# Designing a minibinder for a Nocardia YbaB/EbfC family protein

This site on a YbaB/EbfC DNA-binding family protein from Nocardia poses a mixed chemical problem. Nonpolar side chains lie between a strand and a helix, bordered by backbone groups and charges. A binder has to cover the greasy surface while replacing the hydrogen bonds that polar groups would otherwise make with water. All structures and binding effects here are model predictions, not experimental findings.

Target sequence: MSAEMDALVANATQKLEALEAALYGLKQVRGRHTTDDGSVTVEVDSDGALVALSLAETVTSLPPAEVGQLIVWACRQAAEDAGNQRSKVVATLNESFVPPANPAGGTIGGGPDSA

The starting binder has 68 residues, with two helices joined by a long loop: SKAILERLEKEMVAAAPKGPVAPEDMLNPEDDPGLSPEEREERRKKREAWEQFYAELAIELLEKIRAA

Predicted structure:
Amino acid sequence: MSAEMDALVANATQKLEALEAALYGLKQVRGRHTTDDGSVTVEVDSDGALVALSLAETVTSLPPAEVGQLIVWACRQAAEDAGNQRSKVVATLNESFVPPANPAGGTIGGGPDSA
Amino acid sequence: SKAILERLEKEMVAAAPKGPVAPEDMLNPEDDPGLSPEEREERRKKREAWEQFYAELAIELLEKIRAA
């Protein structure tokens, strides 16, 4: 195995390890939502599983079916928020892996990012 | 009362690890319209299961707690 091949393998290994660490970090993302009237606040994890719930006293007078619908609605919004947060993390990771721009012109030559 | 809500809050969170995973299209809004019929049906089933789990959990727990 040539020294050039060894360097290529080491570089690829380092990138794989960084990607695996980033993917693990993406699983730690959470989403949160509070309804407009403040009656329901939820937090979900990256799988959409409920990890926190807070209900205002106004909820105590509602039929159980309506409470269920409020909670499901809030959980759906929180899951969408978690997806938005995941997208932000992915965008940040893509910036970290983009090769540096050409030093002479500052113009991106065929790269994914024009900044 | 506040005690009813606090118990509901705690019991729903405690039950959540037993529940299904939310479908990818709720967590990844950049859906690909090229999904196969099998993938669409799988996502629909996951959405229904996830929503049903929390709706039924809230109803069952609240009815139980109020009855006590």

Each design is made from the running best and compared with it. Residues are the binder's unless marked as the target's.

## The rim and the target's strand

The first design combines Asn28Asp, Ala55Val and Arg66Glu. Loop residue Asn28 hydrogen-bonds to target Arg86. In helix 2, Ala55 grazes target Gly68, Gln69 and Val72, and Arg66 hydrogen-bonds to the backbone of target Thr60 and Leu62. The set is predicted to be a strongly affinity-reducing change. Val55 packs against target Gln69 and Val72, but neither new acid finds a lasting partner. Added negative charge may be unwelcome on an already acidic target.

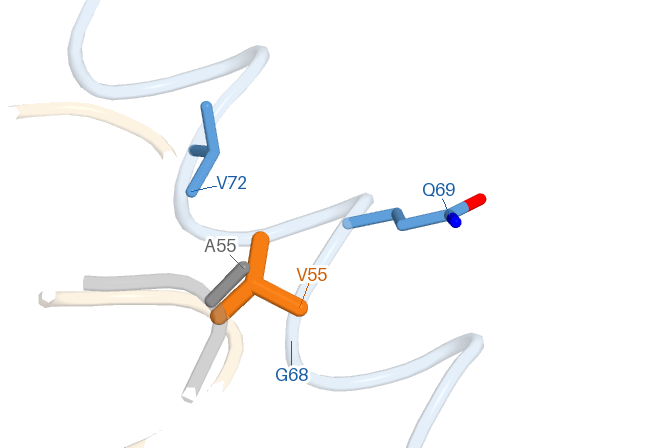
Ala55Val beside target Gly68, Gln69 and Val72, with the old side chain gray, the new one orange and target residues blue. In every panel, a dashed line is a polar contact in that particular model; the discussion ignores those that don't recur across predictions.

Ala16Leu alters a helix 1 residue resting on target Leu50, while Pro29Asp alters a loop residue that brushes target Gly83. The predicted result is a major setback. No reliable pose emerges, so the cause is uncertain: leucine may crowd the contact, or losing proline may loosen the loop.

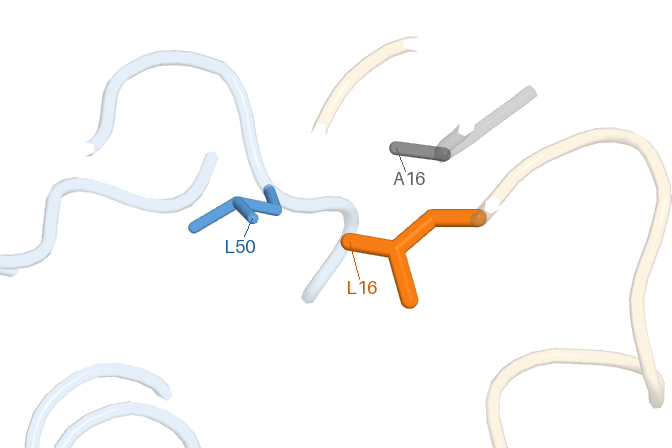
Ala16Leu beside target Leu50.

Next come Glu9Phe and Leu27Gln. In helix 1, Glu9 lies along target Leu53, Ser54 and Leu55 and hydrogen-bonds to the Leu55 backbone. Loop residue Leu27 touches target Asp47 and Ala79. With both substitutions, the complex is expected to form far less readily. Its pose is uncertain, but a phenylalanine side chain cannot supply the bond to the strand.

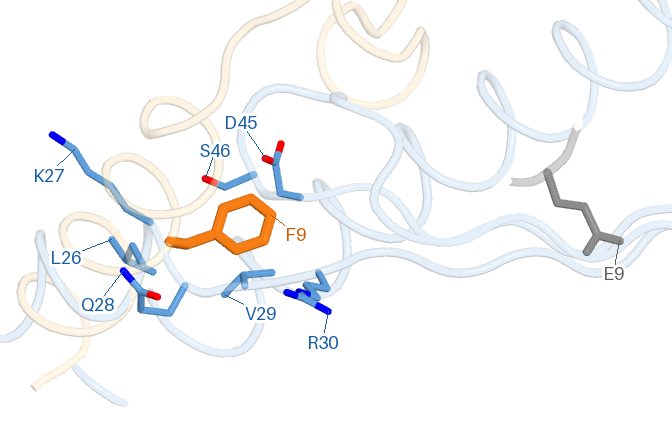
Glu9Phe laid onto the earlier design's pose, with target Leu26 to Arg30, Asp45 and Ser46.

## The target's helix and its Leu50 patch

Glu51Ile is paired with Ala55Val in helix 2. Glu51 packs on target Val72 and Arg76 and forms a salt bridge with that arginine, while Ala55 only skims the same target helix. As a result of the pair, much predicted affinity is lost. There is no dependable pose, though isoleucine necessarily gives up the charge pairing.

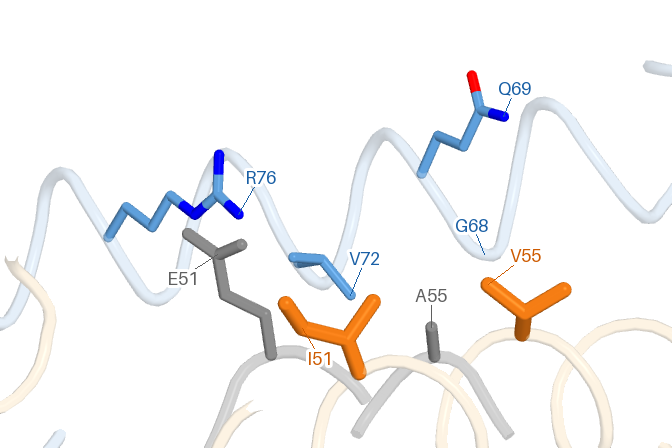
Glu51Ile and Ala55Val beside target Gly68, Gln69, Val72 and Arg76.

Pro37Glu and Trp50Ala also fall in helix 2. Pro37 has no regular partner, whereas Trp50 lies against target Gly48, Cys75, Arg76 and Ala79 and hydrogen-bonds to the Gly48 backbone. Modelled association deteriorates sharply. Glu37 stays clear of the target, Ala50 merely grazes target Val72, and the binder shifts, trading contacts elsewhere. The missing indole is the likelier cause, since it provides both a broad surface and a hydrogen-bond donor.

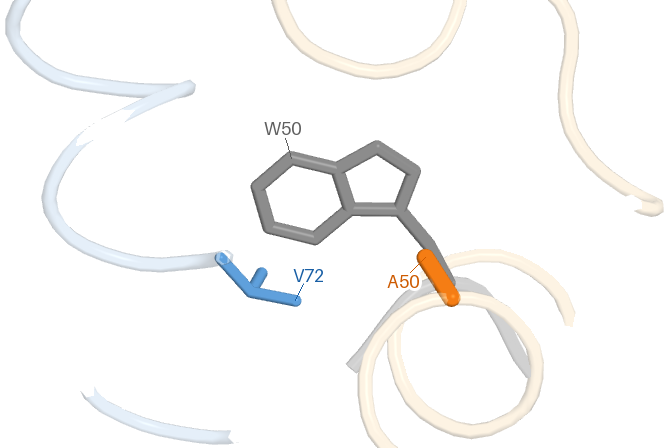
Trp50Ala near target Val72, with the old binder laid onto the new pose.

Val13Phe changes a helix 1 contact with target Leu50, Val51 and Ala52, and Ile59Leu changes a helix 2 contact with target Pro64 and Ala65. Together they are computed to reduce affinity greatly. The binder cannot be placed with confidence. A rigid ring may fit poorly at position 13, but the substitution at 59 could also matter.

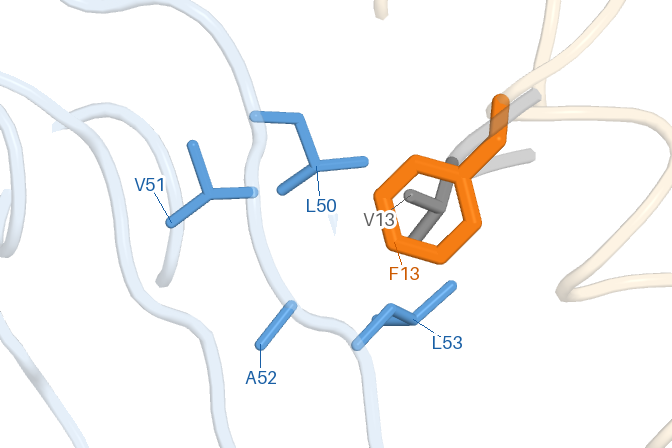
Val13Phe beside target Leu50, Val51, Ala52 and Leu53.

Ala16Asp and Val21Glu put acids where alanine meets target Leu50 and the loop's valine meets target Asp47. The prediction is a large setback. Asp16 packs on target Ala49 and Leu50 and bonds to the Leu50 backbone, while Glu21 disengages. Trp50 and Tyr54 lose their bonds to the backbone of target Gly48 and Leu50, respectively. Asp16 may displace these neighbors, and target Asp47 may repel Glu21.

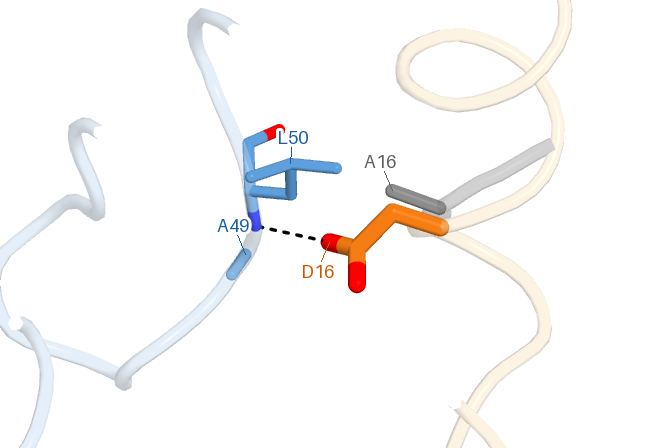
Ala16Asp beside target Ala49 and Leu50.

## The binder's loop and second helix

Leu27Phe and Ala55Tyr introduce rings. Leu27 contacts target Asp47 and Ala79, and Ala55 sits just within reach of target Gly68, Gln69 and Val72. The complex is predicted to form more readily, and this design becomes the running best. Phe27 only brushes target Ala79, but Tyr55 spreads over target Ala65, Gly68, Gln69 and Val72. The tyrosine probably contributes more, as the small alanine and glycine leave room for a ring against the helix.

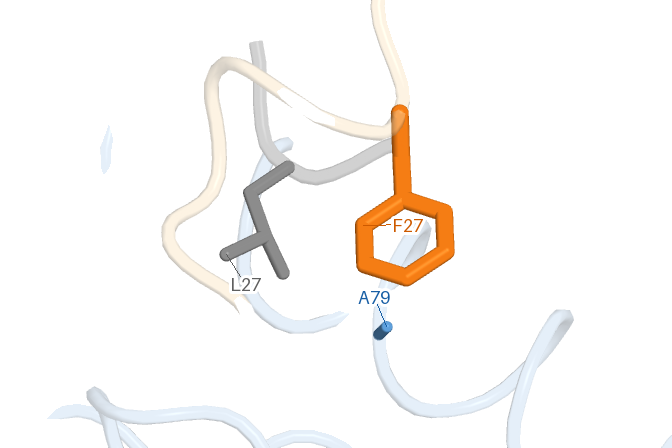
Leu27Phe near target Ala79, with the old binder laid onto the new pose.

Glu9Trp replaces the residue bonded to the backbone of target Leu55, and Ile59Met replaces the one on target Pro64 and Ala65. Predicted affinity falls steeply, with no trustworthy pose. Tryptophan is bulky and cannot accept a hydrogen bond as a carboxylate does, which may explain part of the loss.

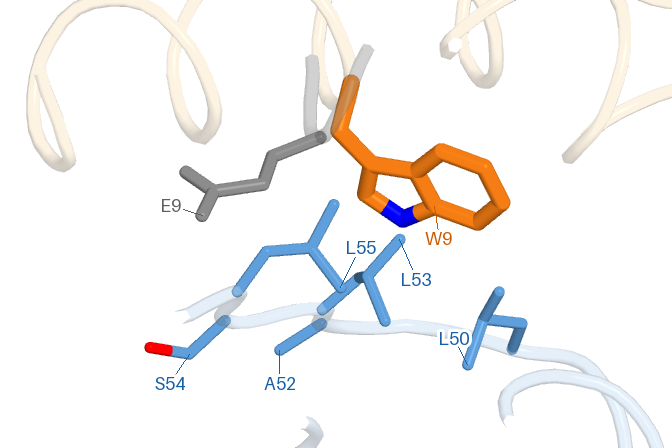
Glu9Trp beside target Leu50 and Ala52 to Leu55.

Another design brings together Pro23Asp, Glu51Asp and Ile59Phe. Loop residue Pro23 has no steady partner, Glu51 meets target Val72 and Arg76, and Ile59 meets target Pro64 and Ala65. Association seems to weaken in the model. Asp23 stays unengaged and Phe59 keeps the same partners. Asp51 retains the salt bridge but no longer packs on target Arg76, which now has the binder's Arg47 nearby. The shorter acid and this like-charge approach may both cost something.

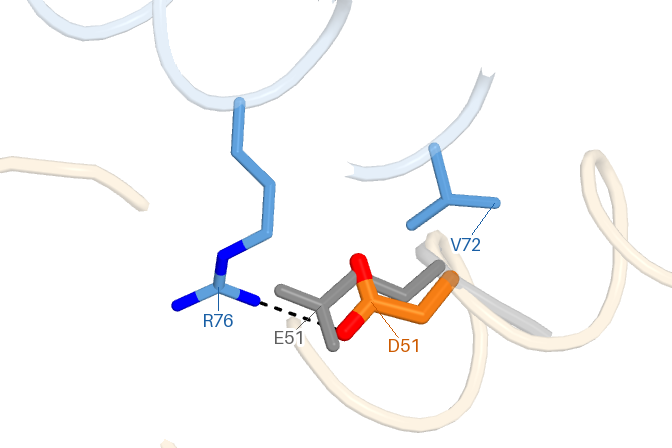
Glu51Asp beside target Val72 and Arg76.

Glu24Thr and Asp25Tyr in the loop accompany Ala58Phe in helix 2. Glu24 grazes target Arg86, Asp25 has no lasting contact, and Ala58 lightly touches target Gly68 and Ile71. The set is a predicted affinity-enhancing change and is carried forward as the running best.

Thr24 hydrogen-bonds to the backbone of target Ser46 and packs on target Ala79 and Ala82, while Tyr25 lies against target Arg86. Phe58 covers target Pro64, Val67, Gly68 and Ile71. Phe27 also reaches target Arg76, and Asn28 bonds to target Asn84, although some packing by Leu8, Glu51 and Ile59 is lost. A better-seated loop and fuller nonpolar coverage are both plausible reasons, and their shares cannot be separated.

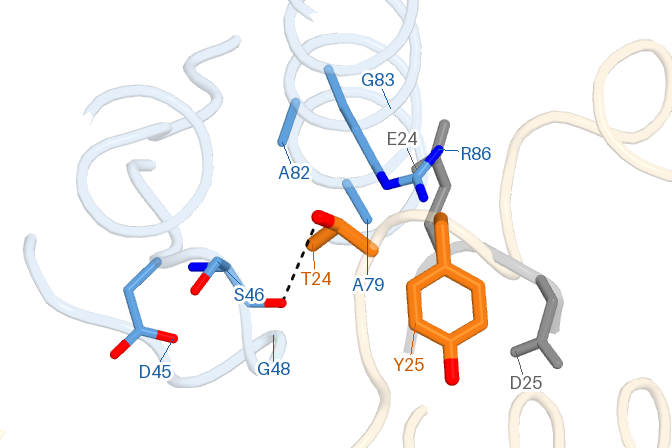
Glu24Thr and Asp25Tyr near target Ser46, Ala79, Ala82 and Arg86.

## The first helix and the outer contacts

Leu5Gly, Asn28Ser and Arg47Lys are made together. In helix 1, Leu5 packs on target Leu55, Glu57, Val59 and Thr60. Asn28 meets target Gly83 and Asn84, and helix 2's Arg47 sits near target Arg76. The computed outcome is roughly neutral, and the running best stays. None of the new residues holds a contact, and Asp31 loses its bond to target Ser87, while Pro29 gains target Asn84. The lost contacts may be dispensable, or relief of charge repulsion may offset them.

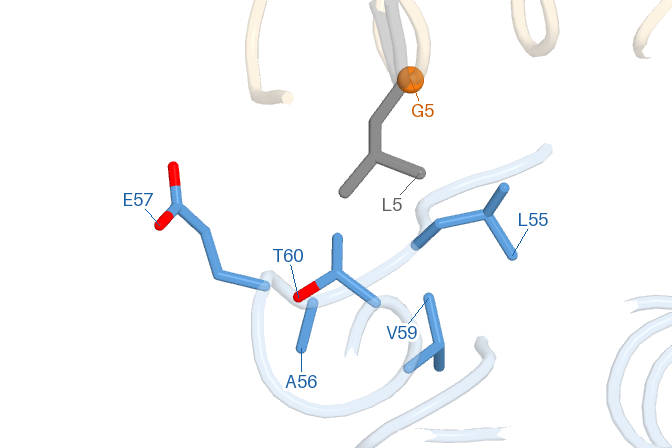
Leu5Gly beside target Leu55 to Glu57, Val59 and Thr60.

Val13Leu enlarges the side chain on target Leu50, Val51 and Ala52, while Asp31Phe replaces the loop's hydrogen bond to target Ser87. The complex is expected to form about as readily, and neither substitution is kept. Leu13 has valine's partners, and Phe31 packs on the serine. Position 13 apparently accommodates a slightly larger aliphatic group.

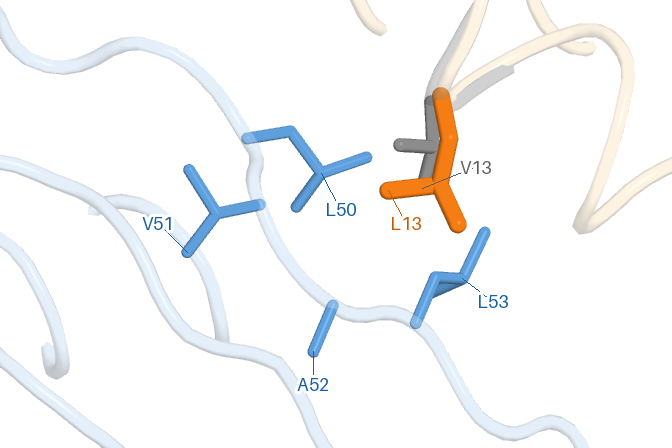
Val13Leu beside target Leu50, Val51, Ala52 and Leu53.

Glu9Asp, Met12Arg and Glu51Phe alter, respectively, the bond to target Leu55, helix 1's packing on target Leu53 and Ile71, and the salt bridge to target Arg76. Much of the predicted affinity is lost, and no convincing pose remains. Any of them could be responsible: aspartate has less reach, arginine brings charge to a nonpolar patch, and phenylalanine cannot form a salt bridge.

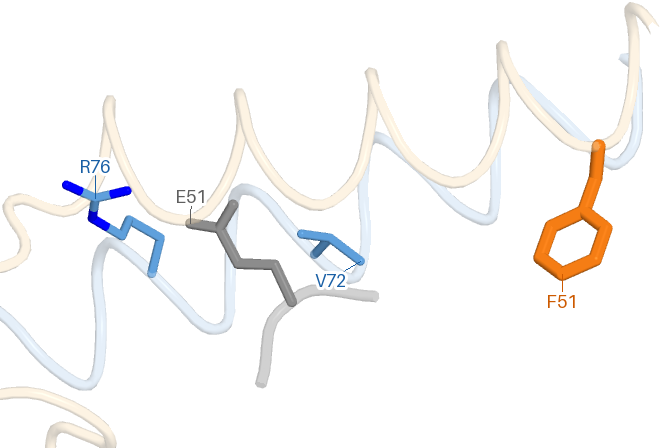
Glu51Phe laid onto the earlier design's pose, beside target Val72 and Arg76.

## Both sides of the nonpolar center

Glu9Arg comes with Phe58Leu and Ile59Thr. Glu9 bonds to the target's strand, Phe58 spans target Pro64, Val67, Gly68 and Ile71, and Ile59 touches target Pro64. Modelled association deteriorates badly. Arg9 keeps only target Leu53, Leu58 keeps only target Gly68 and Ile71, and Thr59 disengages. Asn28 and Asp31 also lose their hydrogen bonds. Thinner packing and the missing strand bond probably add up.

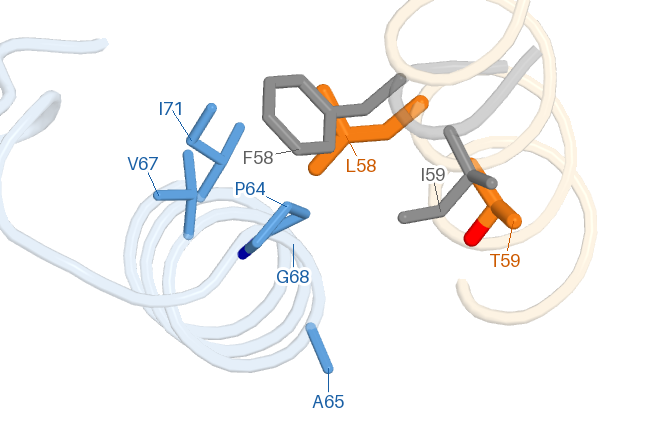
Phe58Leu and Ile59Thr beside target Pro64, Ala65, Val67, Gly68 and Ile71.

Val13Ala trims the contact with target Leu50 to Ala52, Pro23Ala changes a residue now skimming target Ser46 and Asp47, and Glu51Lys reverses the charge facing target Arg76. The combination is predicted to reduce affinity severely. Without a reliable pose, repulsion from the arginine and an underfilled position 13 remain only suspects.

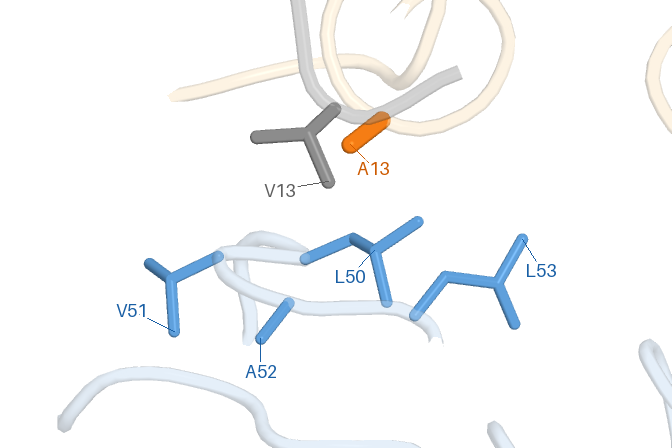
Val13Ala beside target Leu50, Val51, Ala52 and Leu53.

Phe27Asp and Tyr55Gln remove rings that, in the running best, lie on target Arg76, Ala79 and Glu80 and on target Ala65, Gly68 and Gln69, respectively. The predicted result is a setback. Asp27 has no steady partner, Gln55 only grazes the target's helix, and Thr24 loses its hold on target Ser46. Besides covering surface, Phe27 may therefore help seat the loop.

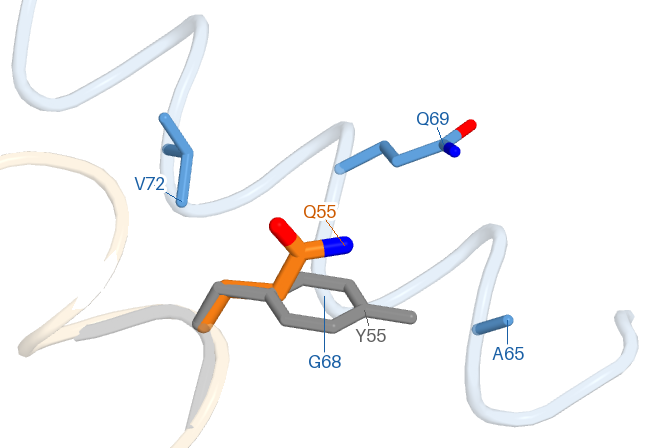
Tyr55Gln beside target Ala65, Gly68, Gln69 and Val72.

Ser1Glu changes a terminal residue that brushes target Thr60. It is joined by Glu9Asp, at the bond to target Leu55, and Glu51Ala, at the salt bridge to target Arg76. The complex is expected to form much less readily, and its geometry is unresolved. Keeping an acid at position 9 is evidently insufficient in this combination, though the lost salt bridge could account for that.

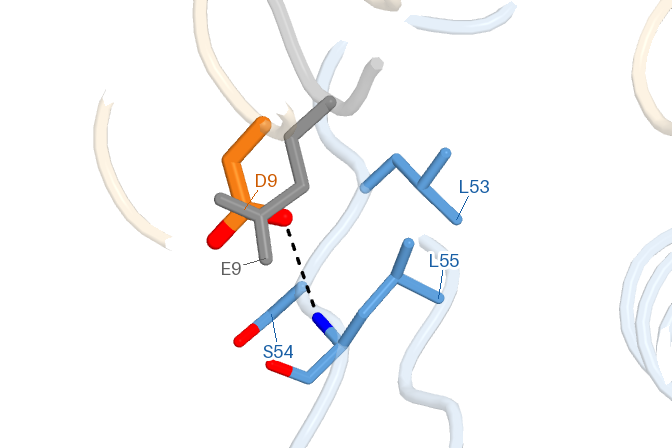
Glu9Asp beside target Leu53, Ser54 and Leu55.

Leu5Phe, Glu9Ile and Glu51Gln replace the leucine on target Leu55, Glu57, Val59 and Thr60 and the glutamates bonded to target Leu55 and Arg76. Predicted affinity drops greatly. Phe5 keeps its partners except target Glu57. Ile9 packs on target Leu53 and Leu55 without the backbone bond, and Gln51 offers target Arg76 a neutral hydrogen bond. Similar packing seems unable to make up for the carboxylates.

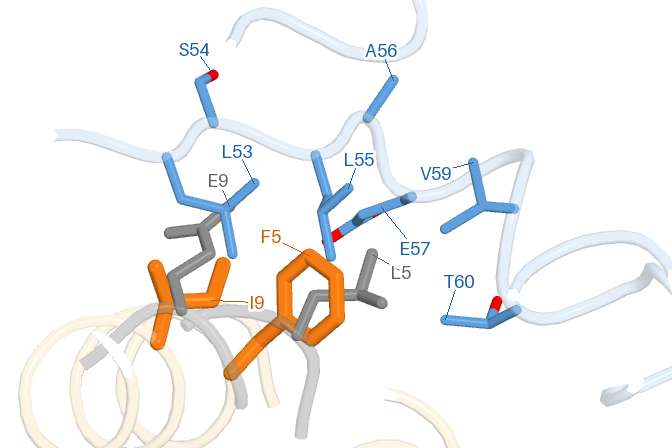
Leu5Phe and Glu9Ile beside target Leu53 to Glu57, Val59 and Thr60.

## What this target wants

The best design overall carries Glu24Thr, Asp25Tyr, Leu27Phe, Ala55Tyr and Ala58Phe. It has a confidently modelled interface and is predicted to bind better than the start.

Final sequence: SKAILERLEKEMVAAAPKGPVAPTYMFNPEDDPGLSPEEREERRKKREAWEQFYYELFIELLEKIRAA

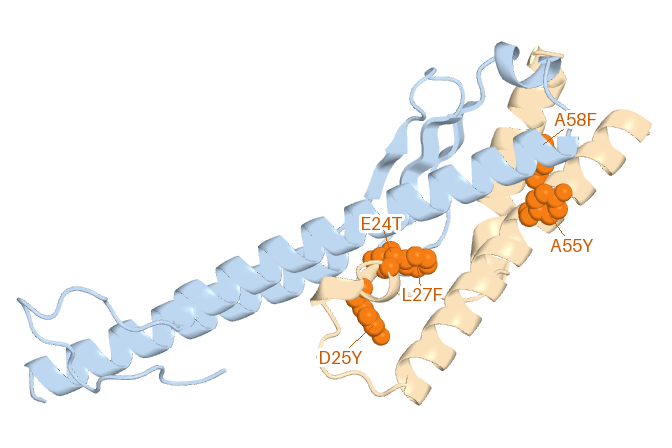
The final complex, with the target pale blue, the binder pale orange and the side chains that differ from the start as orange spheres.

No substitution is tested alone, so the advice for each position is an inference. The predictions favor aromatic coverage of the target's helix: Phe58 and Tyr55 around target Gly68, and Trp50 and Phe27 near target Arg76. In the loop, they favor the small polar Thr24 at target Ser46 together with Tyr25 on target Arg86.

They also favor keeping Glu9 at the backbone of target Leu55 and Glu51 opposite target Arg76, since every design that replaces either fares worse. Trp50 and Tyr54 supply hydrogen bonds to the backbone of target Gly48 and Leu50. The nonpolar surface appears to suit Met12, valine or leucine at 13, a small Ala16 and Ile59, while positions 5, 28, 31 and 47 look more tolerant.

The predictions disfavor new acids near target Asp47 and Leu50, charge on the nonpolar center, smaller replacements for the interface rings, and trading either key glutamate for hydrophobic bulk.